# Reading a nanobody interface with a DUF3013 protein

The target is a DUF3013 domain-containing protein, possibly just one domain of it. Its binding site spans strands, helices and loops, mixing acidic side chains with hydrophobic ones.

Target sequence: MATYGFLDILEEELDKNFPFDFEISWDKRNHAVEVSFLLEAQNAAGVEMVDEDGEVSSDDILFEEAVLFYNPAKSTVNEEDYLTVIPYLPKKGFSREFLAYFALFLKDTAEVGLDVLMDFLEDPEAEEFVMEWNQEVFEEGKIGLEKGEFYPYPRY

Starting nanobody: EVQLVESGGGLVQAGDSLRLSCTASGRSLRNLAVAWFRQAPGKEREFVSVIQPLISSTDYADSVRGRFSISADSAKNTVYLQMNSLKPEDTAVYYCAVSRRLSRGGLIPEEEYSHWGQGTQVTVSS

All structures and outcomes here come from computation, not from laboratory measurement. Numbering runs sequentially along each chain and follows no antibody scheme. Mutations are always in the nanobody, and each candidate is built from and compared with the baseline, the best design so far.

## CDR3 and neighboring loops

Q: What does R101H+R104Q+S114H do to the starting design?

A: It ranks better and becomes the baseline. H101 trades a salt bridge to target E128 for a hydrogen bond and packing against E128 and V130. Q104 keeps a hydrogen bond to the target's F120 backbone, while H114 gains one to target D81. Neutral polar groups can evidently serve this acidic surface, though no mutation is tested alone.

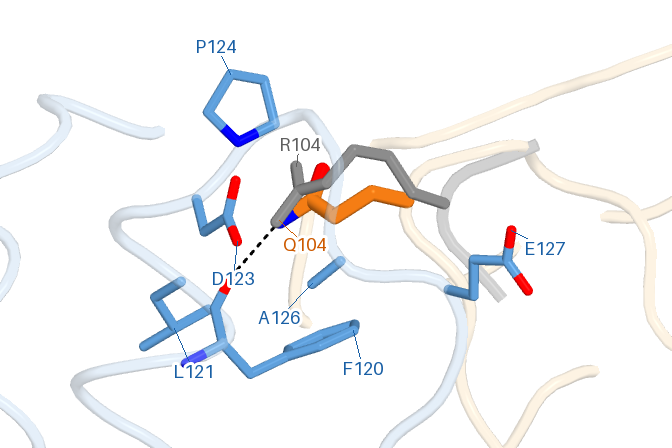
R104Q near target F120, P124 and A126, with the old side chain gray, the new one orange and target residues blue. In every panel, a dashed line is a polar contact in that particular model; only those that persist from model to model count as bonds in the text.

Q: How does G26S+I55R+H101Y fare?

A: Predicted affinity is lower. Y101 still rests on target E128 and V130 but loses the hydrogen bond. S26 gives up a marginal contact with target E34, and R55 adds a hydrogen bond to the target's F120 backbone without rescuing the combination.

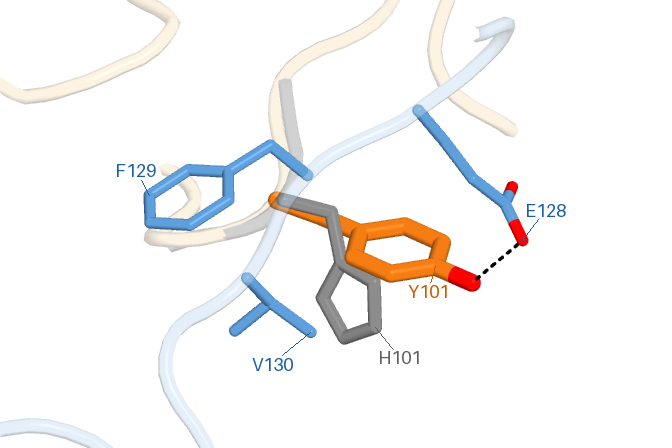
H101Y beside target E128, F129 and V130.

Q: What about G26F+L102I?

A: The pair ranks worse. F26 finds no lasting partner, while I102 retains leucine's packing on target F120 and backbone bond to F129. Nanobody I55 loses contact with F120, which may contribute.

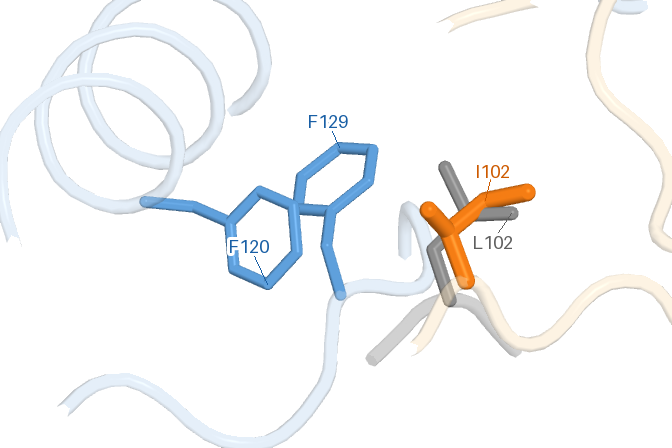
L102I with target F120 and F129.

## Around the target's I61–E65 strand

Q: What follows from N31Y+G105N?

A: It is predicted to strengthen binding, and both mutations enter the baseline. In CDR1, Y31 gives up a hydrogen bond to the target's E64 backbone but lies across L62, F63 and E64. N105 only grazes the target, so the broader packing is a plausible but unproven cause.

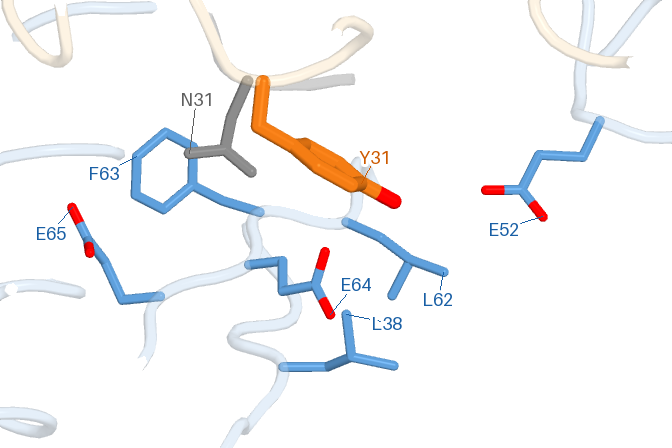
N31Y near target L62, F63 and E64.

Q: How does G26I+L54I compare?

A: It ranks far worse. I26 makes no stable contact, and I54 in CDR2 touches target I61 as well as F63. These contacts do not explain so large a drop.

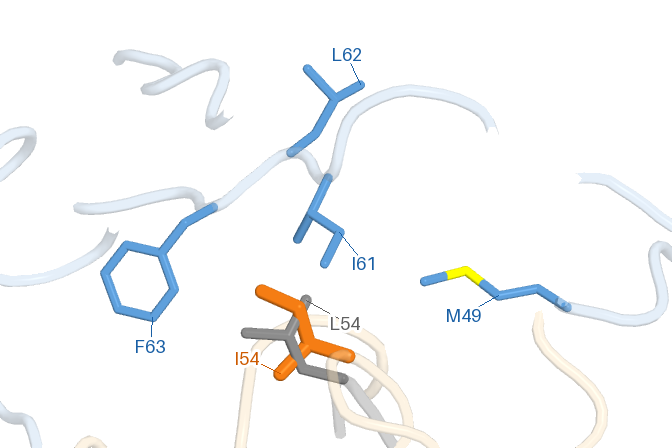
L54I beside target I61, L62 and F63.

Q: What is the effect of Y31K+S103L+N105V?

A: It is predicted to be strongly deleterious, and no reliable binding pose emerges. The mutations remove the aromatic ring lying on target L62–E64 and the serine hydroxyl bonded to the target's E127 backbone. Either loss could matter, as could V105.

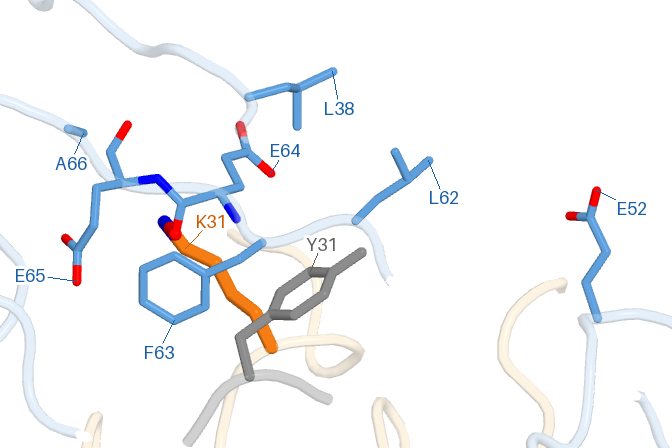
Y31K near target L62, F63 and E64.

## The target's E128 and D81 regions

Q: Where does I55L+H101Y rank?

A: About level with the baseline, which stays. L55 covers target F120 as isoleucine did, and Y101 again keeps the packing without the E128 hydrogen bond. Tyrosine seems tolerable, pointing to G26S or I55R as the earlier liability.

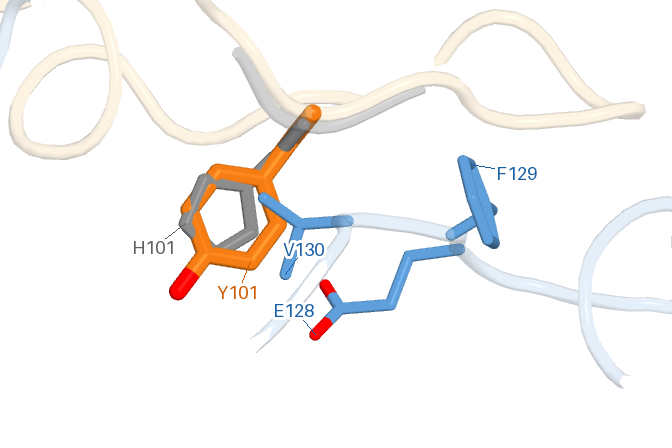
H101Y alongside target E128, F129 and V130.

Q: What happens with Y31N+H101R+H114S?

A: Predicted affinity is much lower. N31 regains its bond to the target's E64 backbone but leaves L62, and R101 restores the E128 salt bridge. S114 only touches target E80, losing histidine's packing on D81 and hydrogen bonds to N78, E80 and D81.

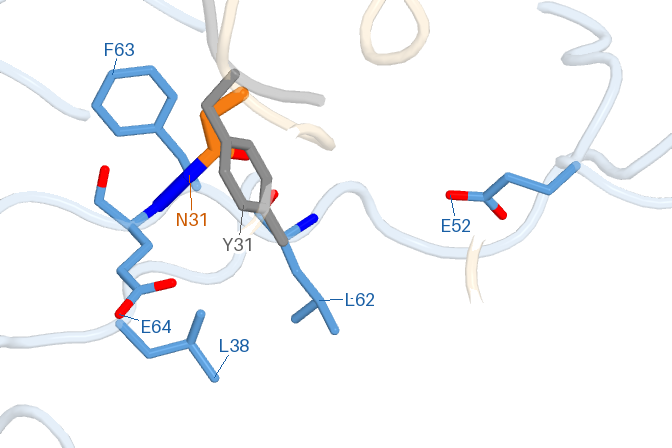
Y31N next to target L62, F63 and E64.

Q: How is L54M+R100Y predicted to behave?

A: It is expected to weaken binding greatly, and the complex cannot be modelled with confidence. In the baseline, R100 forms a salt bridge with target E65, bonds to the M131 backbone and lies against D81, Y82 and V130. Tyrosine lacks that charge, a likely problem, although M54 may share responsibility.

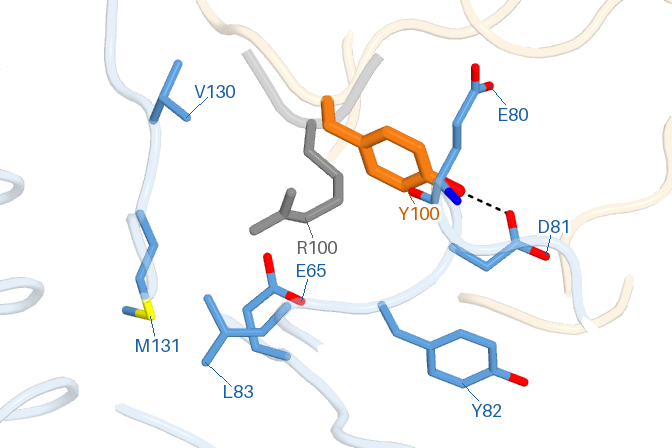
R100Y amid target E65, D81, Y82, V130 and M131.

Q: What does L54I+H114Q do?

A: It ranks far worse, with no dependable pose. Glutamine may fail to reproduce histidine's fit against target N78, E80 and D81. However, both candidates containing I54 fall sharply, so branching close to the backbone may also fit poorly beside target F63.

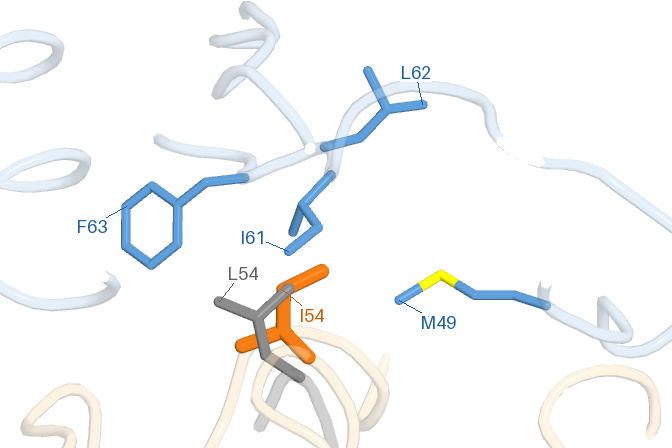
L54I near target M49, I61 and F63.

Q: What about Y31N+H101R?

A: The pair is predicted to be neutral, and the baseline stays. N31 bonds to the target's E64 backbone, while R101 pairs with E128 and touches V130. This candidate differs from Y31N+H101R+H114S only in keeping H114, so that large loss traces to H114S, probably through its reduced contact around target D81.

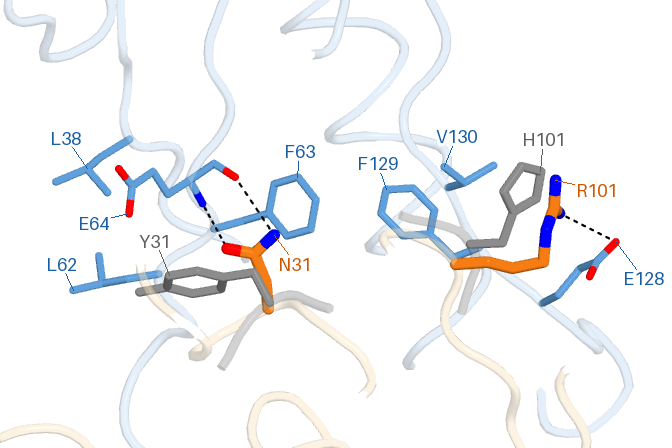
Y31N and H101R with target F63, E64, E128 and V130.

## The hydrophobic patch and its acidic border

Q: How does L54F+S103G+N105S fare?

A: Predicted affinity falls steeply. F54 reaches beyond target F63 to M49, I61, L62, L117 and L121. In CDR3, however, G103 loses the hydrogen bond to the target's E127 backbone, S105 has no steady partner, and Q104 leaves target P124. A loosened CDR3 may outweigh the added packing.

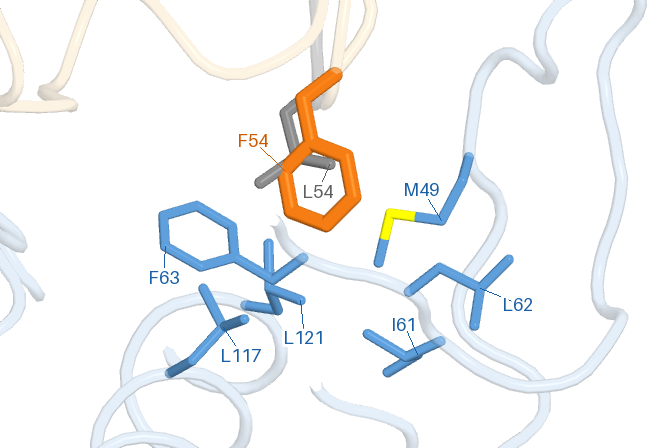
L54F among target M49, I61, L62, F63, L117 and L121.

Q: What results from Y31D+S56R+H115N?

A: The candidate ranks far worse. D31 puts a negative charge near target E64, which probably repels it. N115 keeps a hydrogen bond to target N78 but loses D81, and nanobody L54 slips off target F63. R56 adds contact with target M49 and V50, apparently too little to compensate.

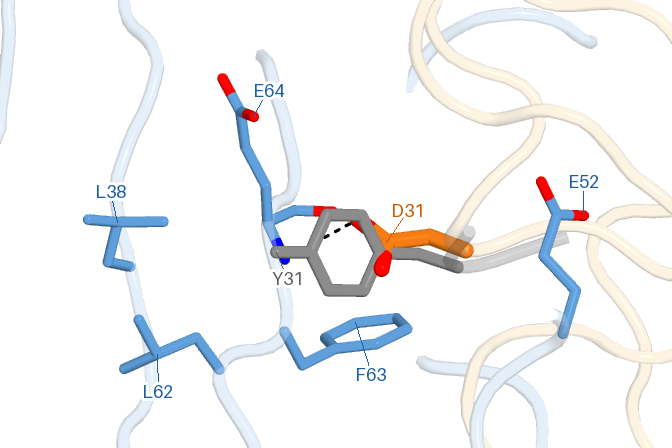
Y31D beside target F63 and E64.

Q: What is the outcome of Y31S+L54F?

A: It is predicted to strengthen binding greatly and becomes the baseline. F54 spans target I61, L62, F63, L117 and L121, a hydrophobic patch well suited to a large ring. S31 bonds to the target's E64 backbone, and nanobody R30 gains a salt bridge with E64. Since F54 also appears in a much worse candidate, any benefit seems to depend on its company, perhaps a small residue 31 or an undisturbed CDR3.

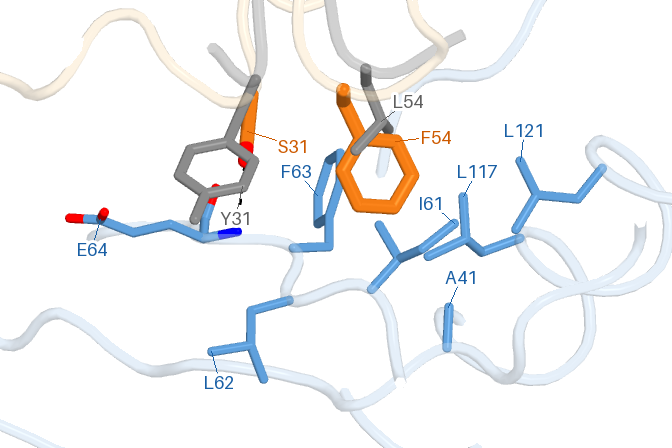
L54F and Y31S with target I61, F63, E64, L117 and L121.

Q: How does R27Q+R30L+R100V rank?

A: Far worse, and no trustworthy pose is found. R27 and R100 form salt bridges with target E65 in the baseline, as R30 does with E64. None of the replacements is charged, suggesting that these arginines matter as a group.

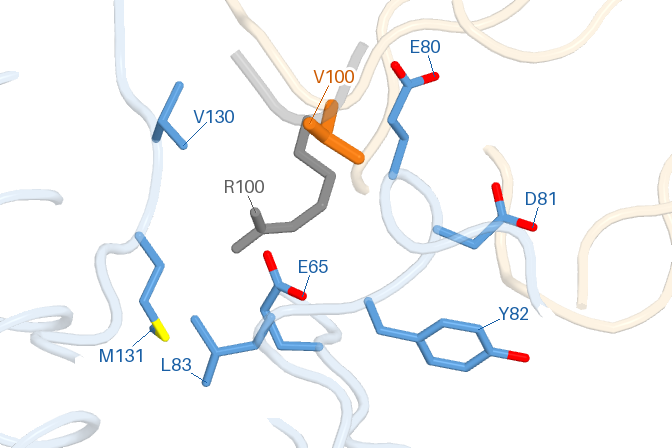
R100V near target E65, D81, Y82 and V130.

Q: What does F54L+H101R+L102F bring?

A: Predicted affinity is lower, so the baseline stands. L54 keeps target I61 and F63 but loses L62, L117 and L121. R101 recovers the E128 salt bridge, and F102 adds contact with target F63 and F129. A ring at 102 apparently cannot replace one at 54, though the effects are not separated.

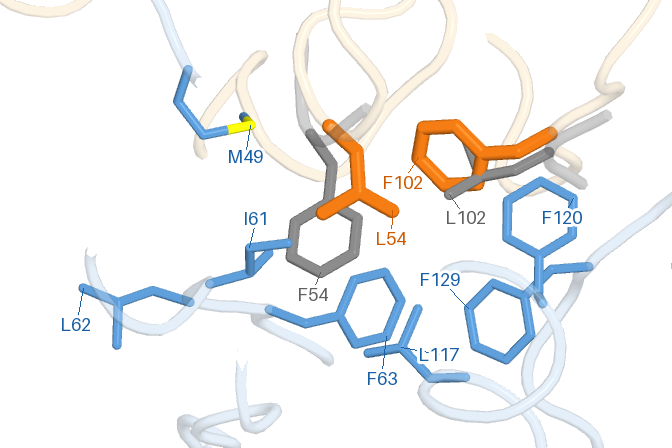
F54L and L102F with target I61, F63, L117, F120 and F129.

## The whole interface

The best design carries N31S+L54F+R101H+R104Q+G105N+S114H. It ranks far better than the start, and its interface is predicted with confidence.

Final nanobody: EVQLVESGGGLVQAGDSLRLSCTASGRSLRSLAVAWFRQAPGKEREFVSVIQPFISSTDYADSVRGRFSISADSAKNTVYLQMNSLKPEDTAVYYCAVSRHLSQNGLIPEEEYHHWGQGTQVTVSS

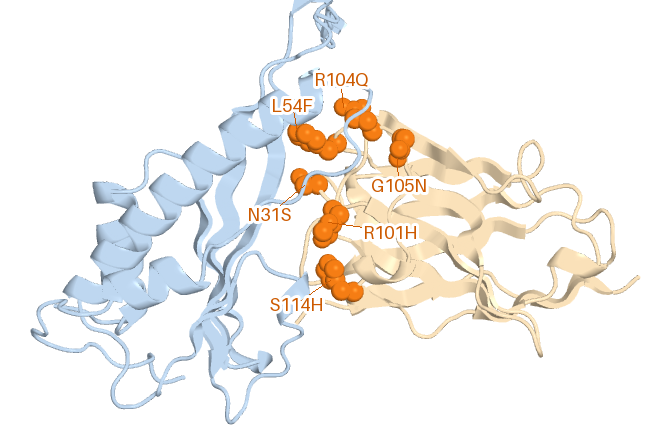
The final complex, with the target pale blue, the nanobody pale orange and side chains that differ from the start as orange spheres.

The predictions favor phenylalanine at nanobody position 54, against target I61–F63, L117 and L121, paired with serine at 31. Aliphatic residues at 55 and 102 cover target F120. Arginines at 27, 30 and 100 match target E64 and E65, whereas 101 appears to accept histidine, arginine or tyrosine. S103 and Q104 supply hydrogen bonds to the target backbone, and histidines at 114 and 115 engage the region around target D81, with H114 the most directly supported.

The predictions disfavor serine at 114. With less certainty, because the mutations come in groups, they also argue against replacing G26, placing a charge at 31 or isoleucine at 54, and removing the S103 hydroxyl or the arginines facing target E64 and E65.